# Designing a minibinder, substitution by substitution

The target is a protein annotated as "Polyketide cyclase / dehydrase and lipid transport".

Target sequence: MPSLHFHVNSSMSPSEVMGVLTNFSPSRVEEWPSIDAEHFQVHERGDTWAEITEGNEKSWERARYEWDPATNEVTVTTHDSKPFGSGGWNFHMTPTDEGTRIDVELERHPSSLKARMLSPIIPFAGPVFRKAFKEPLHTT

Starting binder sequence: HLSTEELKYRLKGADEDVKDMFKFFIEAAREEAEEEHEDEEEQEKAFEAAKEAIYDIFLAYLRAQ

Predicted starting complex, target first:
């Protein structure tokens, strides 16, 4: 089961990071360069959860976000994605003197032959995601 | 080298998703090498190591098609 764990450091506080990760208003498309309007839809949401589709033509996912403001954690259950199928994310925010350390875990459960054969690339995706997080999460 | 030429040949025949993924990971490897090292020789060494791994994965996939 391919997985990836890395961290990034943000200049924002843990609550500010939580706010960006869980902002499902239309402004999310403007905050995240990886999300375009044609691939962003909020299907349902509550106070501490959301069911959404997000991404772009080349990489998208349908997922459920769940978070607790008191725990500094965001859990994402990925029902399906292009290109690697189901899986999930976990974000854990730890305060630091300069802002927030964000520990990121990604997991995928590829089912198609193509996805299974190419999934060994997933451990190399850290730089891809660090780049994608830099602007929205103000990381270094 | 011959495996590099084989990859290029087979990749031309692959679908757009596979081509896009290959380009994306190669570019990401270059950017990581440049961010982690200031010295140009160390950048090239890191990039070549990552590139080799990416090539191996994609060539194995493309050969199985």
């Amino acid at each position: 089961m391919p997985s990836l764990h890395f961290h990034v450091n943000s200049s924002m506080s843990p609550s500010e990071v939580m706010g960006v990760l869980t902002n499902f208003s239309p402004s999310r498309v403007e905050e995240w360069p990886s999300i375009d309007a044609e691939h962003f839809q909020v299907h349902e949401r509550g106070d501490t959860w959301a069911e959404i589709t997000e991404g772009n033509e080349k990489s998208w996912e349908r997922a459920r976000y769940e978070w607790d403001p008191a725990t500094n954690e965001v859990t994402v259950t990925t029902h399906d994605s292009k290109p690697f199928g189901s899986g999930g994310w976990n974000f854990h925010m730890t305060p630091t003197d300069e802002g927030t350390r964000i520990d990121v875990e990604l997991e995928r459960h590829p089912s198609s032959l193509k996805a299974r054969m190419l999934s060994p690339i997933i451990p190399f995706a850290g730089p891809v995601f660090r780049k994608a997080f830099k602007e929205p999460l103000h990381t270094t | 080298h011959l495996s590099t030429e084989e990859l290029k040949y087979r990749l031309k025949g692959a679908d757009e998703d596979v081509k896009d993924m290959f380009k994306f990971f190669i570019e990401a490897a270059r950017e990581e090498a440049e961010e982690e090292h200031e010295d140009e020789e160390e950048q090239e060494k890191a990039f070549e190591a990552a590139k080799e791994a990416i090539y191996d994965i994609f060539l194995a996939y493309l050969r199985a098609q």

Every structure and outcome here is a computed prediction, with nothing measured in the lab.

## Variant 1

If we swap in A29N and E42A, does the binder hold onto the target any differently?

Result: Yes, it is predicted to hold on far better. In binder helix 2, A29 has no lasting contact, whereas N29 lies against target P127 and hydrogen-bonds to the backbone of target F124. Binder A28 also meets that proline. Position 42, in helix 3, stays off the interface, so the added reach at 29 is the likelier cause, though the pair is tested together. This becomes the working design.

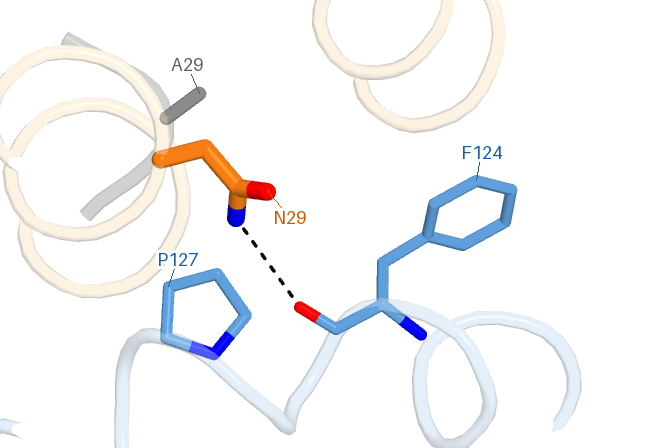
A29N beside target F124 and P127, with the old side chain gray, the new one orange and target residues blue. Only one of the repeated predictions is pictured each time, with dashes for its possible hydrogen bonds; only those that persist from model to model count as bonds in the text.

## Variant 2

Is complex formation favoured or disfavoured by F24L and A53P?

Result: Favoured, by prediction. In helix 2, L24 settles against target V128, which F24 only grazes. In helix 3, P53 meets target F124, as alanine does. Binder E35 gains a salt bridge to target K134, while binder M21 leaves target L118 and N29 loses its hydrogen bond, which therefore seems dispensable. Neither substitution can be credited alone, and both enter the working design.

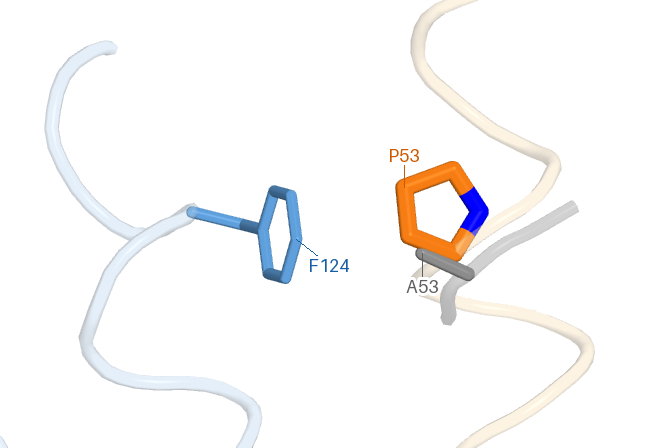
A53P beside target F124.

## Variant 3

With E36K and A64S, would you expect a stronger or weaker binder?

Result: Neither; predicted binding is comparable. Binder position 36, previously without a partner in helix 2, now puts a positive charge near target R130. In helix 3, S64 keeps alanine's contact with target M117. The like charges and the added hydroxyl appear tolerable at these edges of the interface. The working design is unchanged.

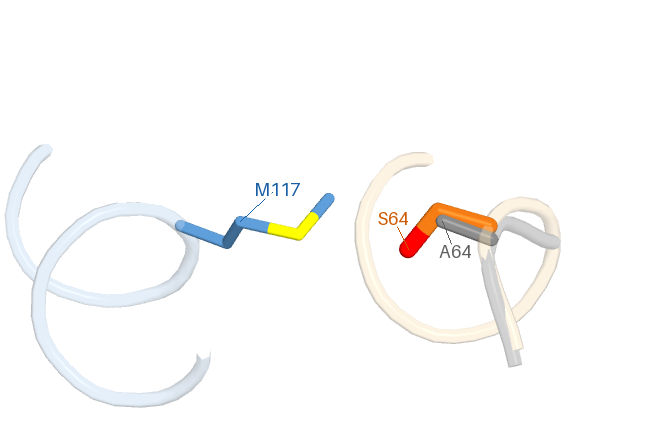
A64S beside target M117.

## Variant 4

Do A14V and P53A change the binder's hold on the target?

Result: Yes, it is predicted to lose some hold. Loop position 14 makes no stable contact either way, and A53 still meets target F124. Elsewhere, binder V18 and M21 reach target L118, but M21 leaves target P83 and the bridge from E35 to target K134 breaks. The cost may come from a shift in how the binder sits. Neither substitution is kept.

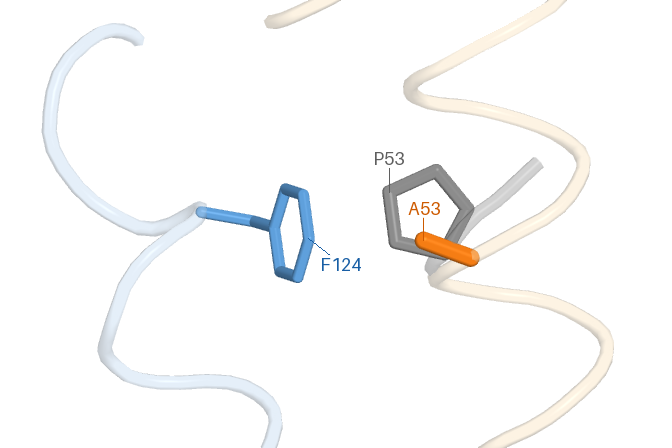
P53A beside target F124.

## Variant 5

Do D15Y and E31G favour or disfavour complex formation?

Result: They strongly disfavour it in the prediction. The binder loses salt bridges from loop residue D15 to target K114 and from helix 2 residue E31 to target K131, and neither replacement finds a partner. Binder D17 switches from target K82 to K114. Lost charge pairing probably contributes, and glycine may also loosen the helix. The working design stands.

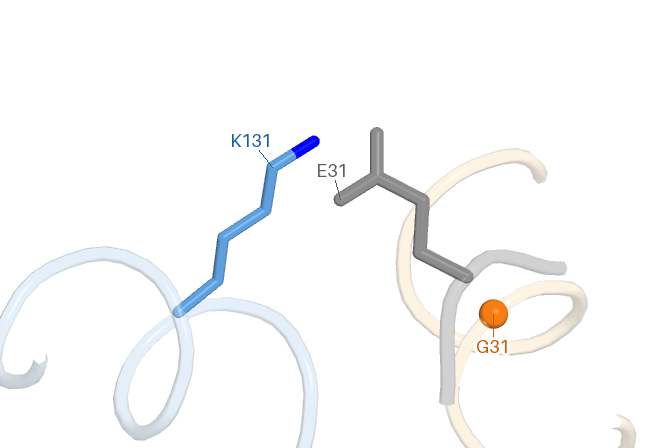
E31G beside target K131.

## Variant 6

Would N29M with I57F make a stronger or weaker binder?

Result: Neither; the two designs are modelled as comparable. M29 rests on target P127 just as asparagine does. In helix 3, F57 keeps target P120 and I121 but trades F124 for L118, while binder I54 moves from target I121 to F124. Hydrophobic contacts seem to be redistributed without net gain, and the pair is not adopted.

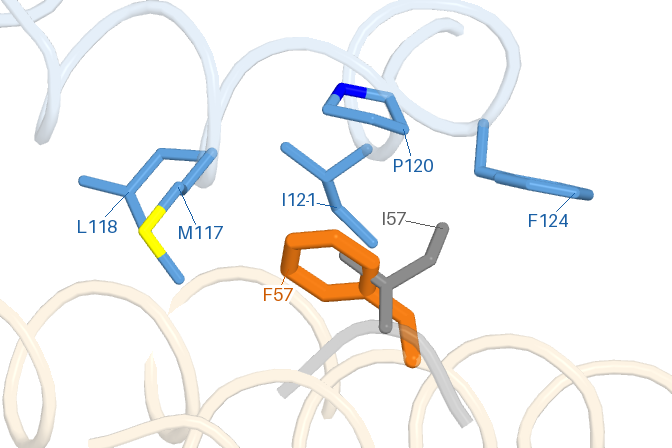
I57F among target M117, L118, P120, I121 and F124.

## Variant 7

If we swap in K8F and F25Q, does the binder hold on any differently?

Result: Yes, its predicted hold weakens. F25, in helix 2, nestles among target I121, F124, A125 and V128. Q25 still reaches target I121 and V128 and hydrogen-bonds to the F124 backbone, but a polar amide probably fills this greasy site less well than a ring. Position 8, in helix 1, stays out of contact. Both substitutions are dropped.

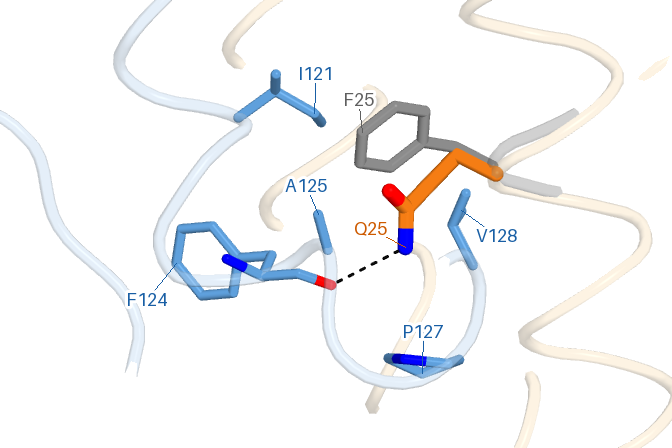
F25Q among target I121, F124, A125, P127 and V128.

## Variant 8

Is complex formation favoured or disfavoured by V18A and F25R?

Result: Heavily disfavoured, as computed. In the working design, helix 2 residue V18 only brushes target K114 and L118, while F25 occupies the hydrophobic patch. The variant cannot be placed reliably on the target, so its contacts are unknown. The cost of burying arginine's charge is a plausible explanation. Nothing is carried forward.

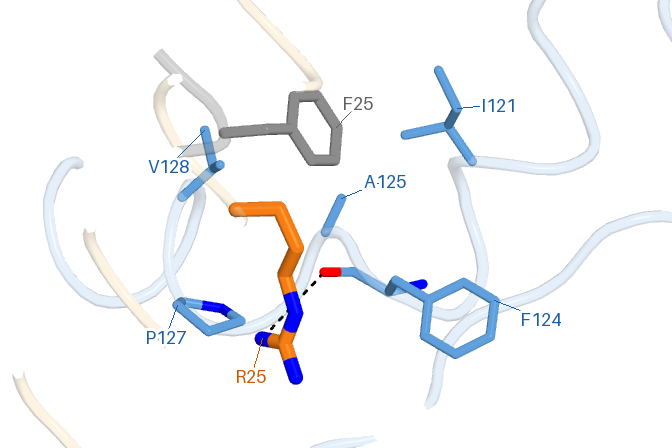
F25R with target I121, F124, A125, P127 and V128.

## Variant 9

If P53A and I54L are made, is the binder stronger or weaker?

Result: Weaker, by prediction. A53 stays on target F124, and its helix 3 neighbour L54 reaches that ring while keeping isoleucine's contact with target I121. Binder A50 also gains target F124, but binder I57 loses it. Leucine's different branching may unsettle the fit, although the contacts give no clear explanation. The working design stays.

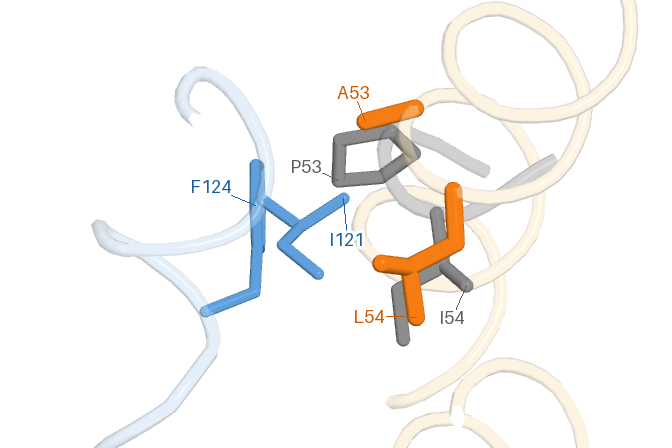
I54L and P53A beside target I121 and F124.

## Variant 10

Does the binder's hold change with D15Y and E31Q?

Result: Yes, it is expected to loosen. Y15 again gives up the salt bridge to target K114, while Q31 replaces the bridge to target K131 with a hydrogen bond. This design differs from variant 5 only at position 31 and suffers less, so glutamine appears preferable to glycine, perhaps because it preserves a polar contact or steadies the helix. Neither substitution is kept.

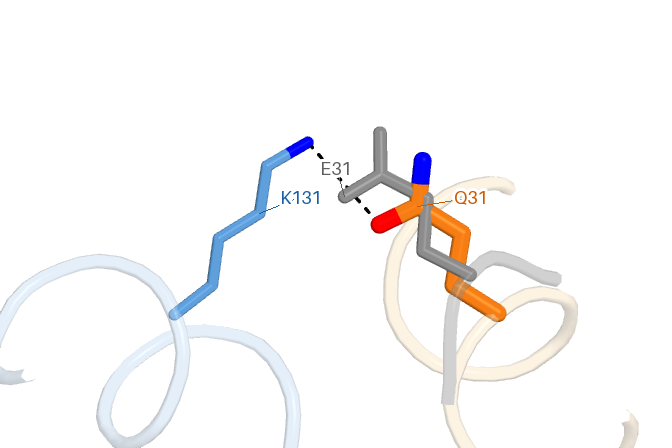
E31Q beside target K131.

## Variant 11

Do P53A and I57E favour or disfavour the complex?

Result: They are predicted to disfavour it greatly. A53 retains target F124. E57 touches target P120 and F124 but loses isoleucine's contact with I121, and binder F58 comes away from target L118 and I121. Since other variants containing P53A fare less badly, a carboxylate on this nonpolar surface is the likelier problem. The pair is discarded.

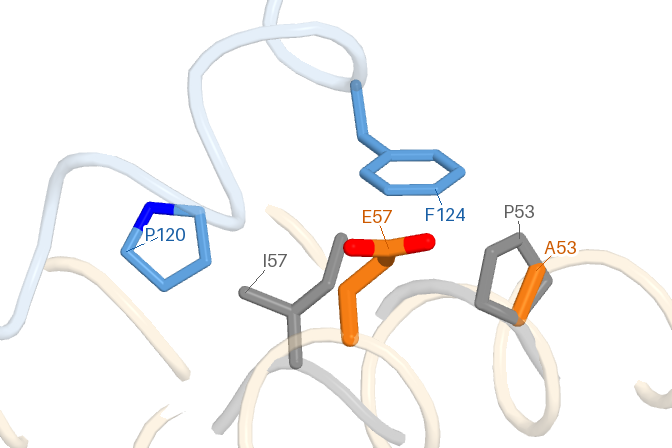
I57E and P53A beside target P120 and F124, with the old binder laid onto the new pose.

## Variant 12

Would you expect a stronger or weaker binder from M21L and E52D?

Result: Neither; computed binding is much as before. In helix 2, M21 lies against target loop residues P83 and F84, whereas L21 turns to target I121. Position 52, in helix 3, has no regular partner with either acid. Binder N29 regains its hydrogen bond as E35 loses its salt bridge, so gains and losses may cancel. The working design is unchanged.

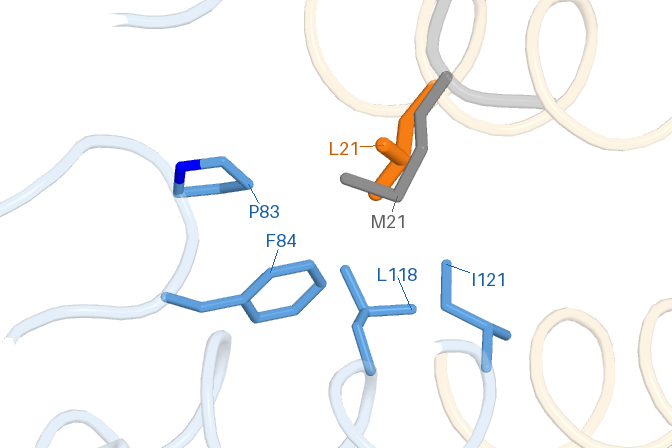
M21L among target P83, F84, L118 and I121.

## Variant 13

If we swap in D15F and E32D, does the binder hold on any differently?

Result: Yes, its predicted hold is far weaker. F15 loses aspartate's salt bridge to target K114. In helix 2, D32 preserves both glutamate's packing against target P127 and its bridge to target R130. That points to position 15, though a cost from the shorter acid cannot be excluded. Both substitutions are left behind.

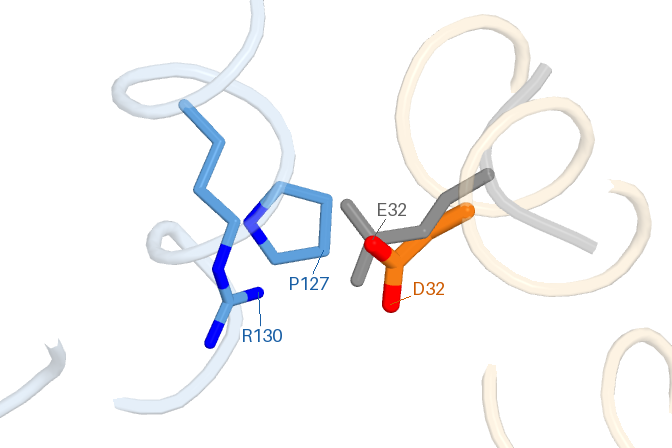
E32D beside target P127 and R130.

## Variant 14

Is complex formation favoured or disfavoured by N29I and P53A?

Result: Neither; it is predicted to be about the same. I29 keeps the contact with target P127 and A53 the one with target F124, although binder F25 loses that ring. Proline at 53 is therefore not always needed. Isoleucine may offset its removal by suiting the nonpolar target proline, but neither substitution is tested alone. The working design stands.

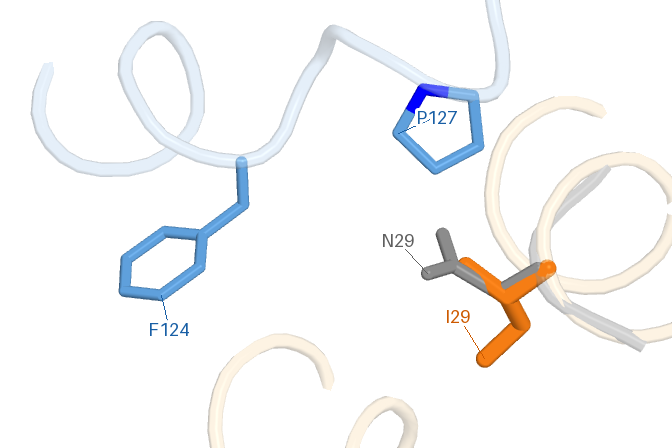
N29I beside target F124 and P127.

## Variant 15

Do F25L and I54A give a stronger or weaker binder?

Result: Much weaker, as modelled. Unlike phenylalanine, L25 misses target I121 and only skims F124, A125 and V128. A54 still meets target I121, while binder L24 loses target V128. Both replacements are nonpolar but smaller, which suggests that this patch needs bulk as well as hydrophobicity. Neither is adopted.

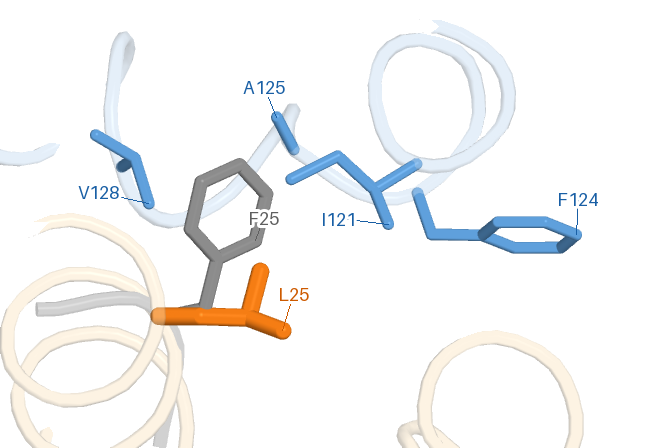
F25L among target I121, F124, A125 and V128.

## Variant 16

Do D15A and I54T alter the binder's hold?

Result: Yes, it is predicted to slacken. A15 cannot form a salt bridge and hardly reaches target K114, and binder D17 leaves target K82 for that lysine. T54, smaller and more polar than isoleucine, makes only glancing contact with target I121. Either loss could explain the decline. The working design remains.

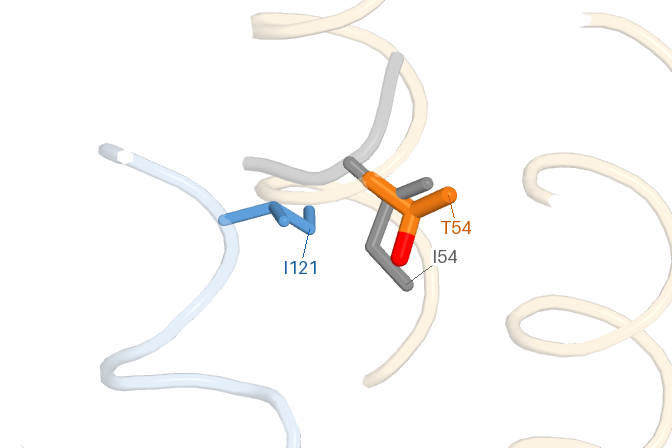
I54T beside target I121.

## Variant 17

Is the complex favoured or disfavoured by K12T and I54A?

Result: Strongly disfavoured, by prediction. Position 12, in helix 1, has no persistent contact before or after. A54 scarcely reaches target I121, where isoleucine fits closely. Together with variant 15, this suggests that bulk at 54 matters, either for the interface or for the binder's own fold. The pair is dropped.

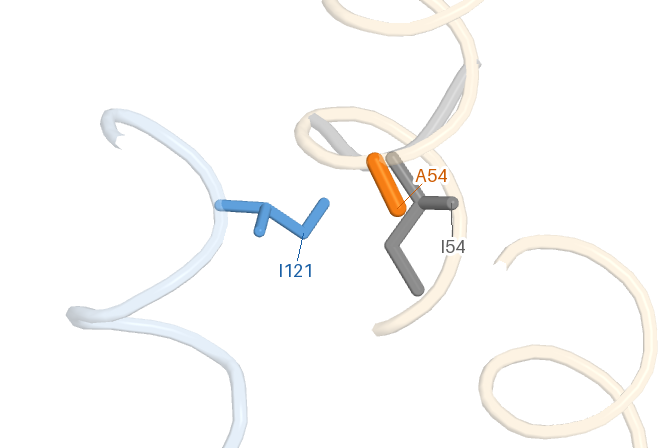
I54A beside target I121.

## Variant 18

If E32W and Y61F are made, would you call the binder stronger or weaker?

Result: Weaker in the prediction. W32 lies against target P127 and R130 but forfeits glutamate's salt bridge to that arginine. In helix 3, F61 retains tyrosine's contacts with target K114, M117 and L118. The lost charge is the more visible explanation, though the missing hydroxyl could contribute. Neither substitution is kept.

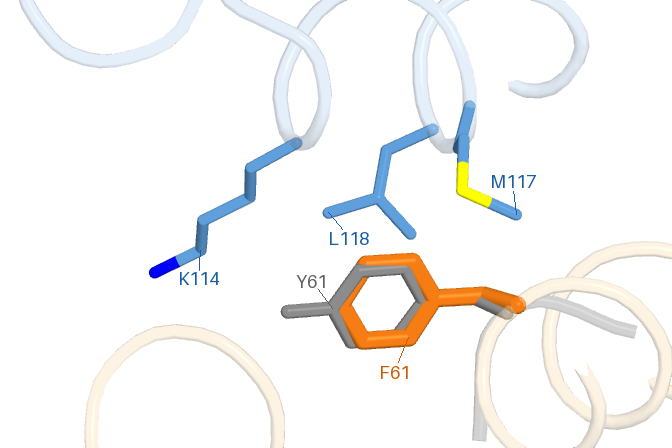
Y61F beside target K114, M117 and L118.

## Variant 19

If we swap in D17L and F25P, does the binder hold on any differently?

Result: Yes, it is predicted to hold far less well. The substitutions remove from helix 2 both the acid that pairs with target K82 and the ring that fills the hydrophobic patch. Proline may also kink the helix. No trustworthy arrangement of the complex emerges, so new contacts cannot confirm these explanations. The working design stays.

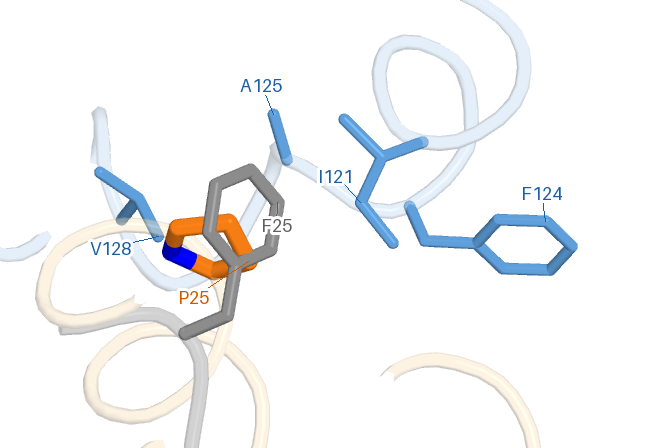
F25P with target I121, F124, A125 and V128, the variant laid onto the earlier design's pose.

## The final design

The best design overall is variant 2, carrying F24L, A29N, E42A and A53P. It is predicted to bind far better than the starting design, and its interface is modelled with confidence.

Final binder sequence: HLSTEELKYRLKGADEDVKDMFKLFIEANREEAEEEHEDEEAQEKAFEAAKEPIYDIFLAYLRAQ

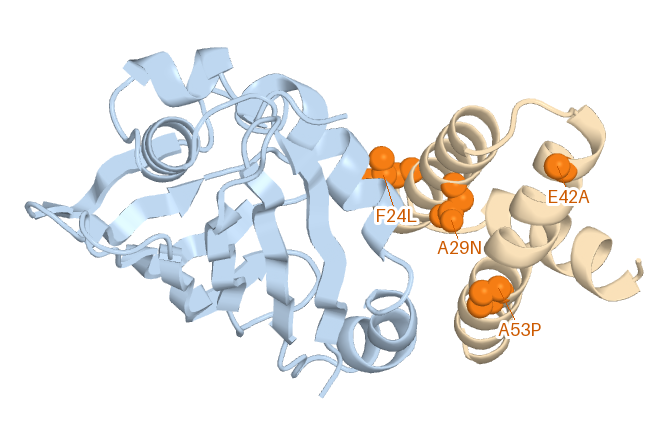
The whole final complex, with the target pale blue, the binder pale orange and side chains that differ from the start as orange spheres.

## What this target wants

The predictions favour bulky nonpolar side chains from binder helices 2 and 3 over the target's surface from M117 to V128. Binder F25, I54 and I57 appear central, flanked by M21, L24, F58 and Y61. Phenylalanine fares best at 25 and isoleucine at 54, while 57 also accepts phenylalanine and 21 leucine. At 29, asparagine, methionine and isoleucine all reach target P127. Proline is a reasonable choice at 53, though not always necessary.

Around this core, the predictions favour acids facing the target's basic residues: binder D15 with target K114, E31 with K131 and E32 with R130. Binder D17, D20 and E35 also pair with target K82, K58 and K134, respectively, with less evidence of their importance.

Because substitutions come in pairs, these preferences remain inferences. The designs predicted to bind best avoid polar or charged residues in the core, smaller side chains at 25 and 54, proline or glycine in the middle of helix 2, and loss of the acids at 15, 31 and 32.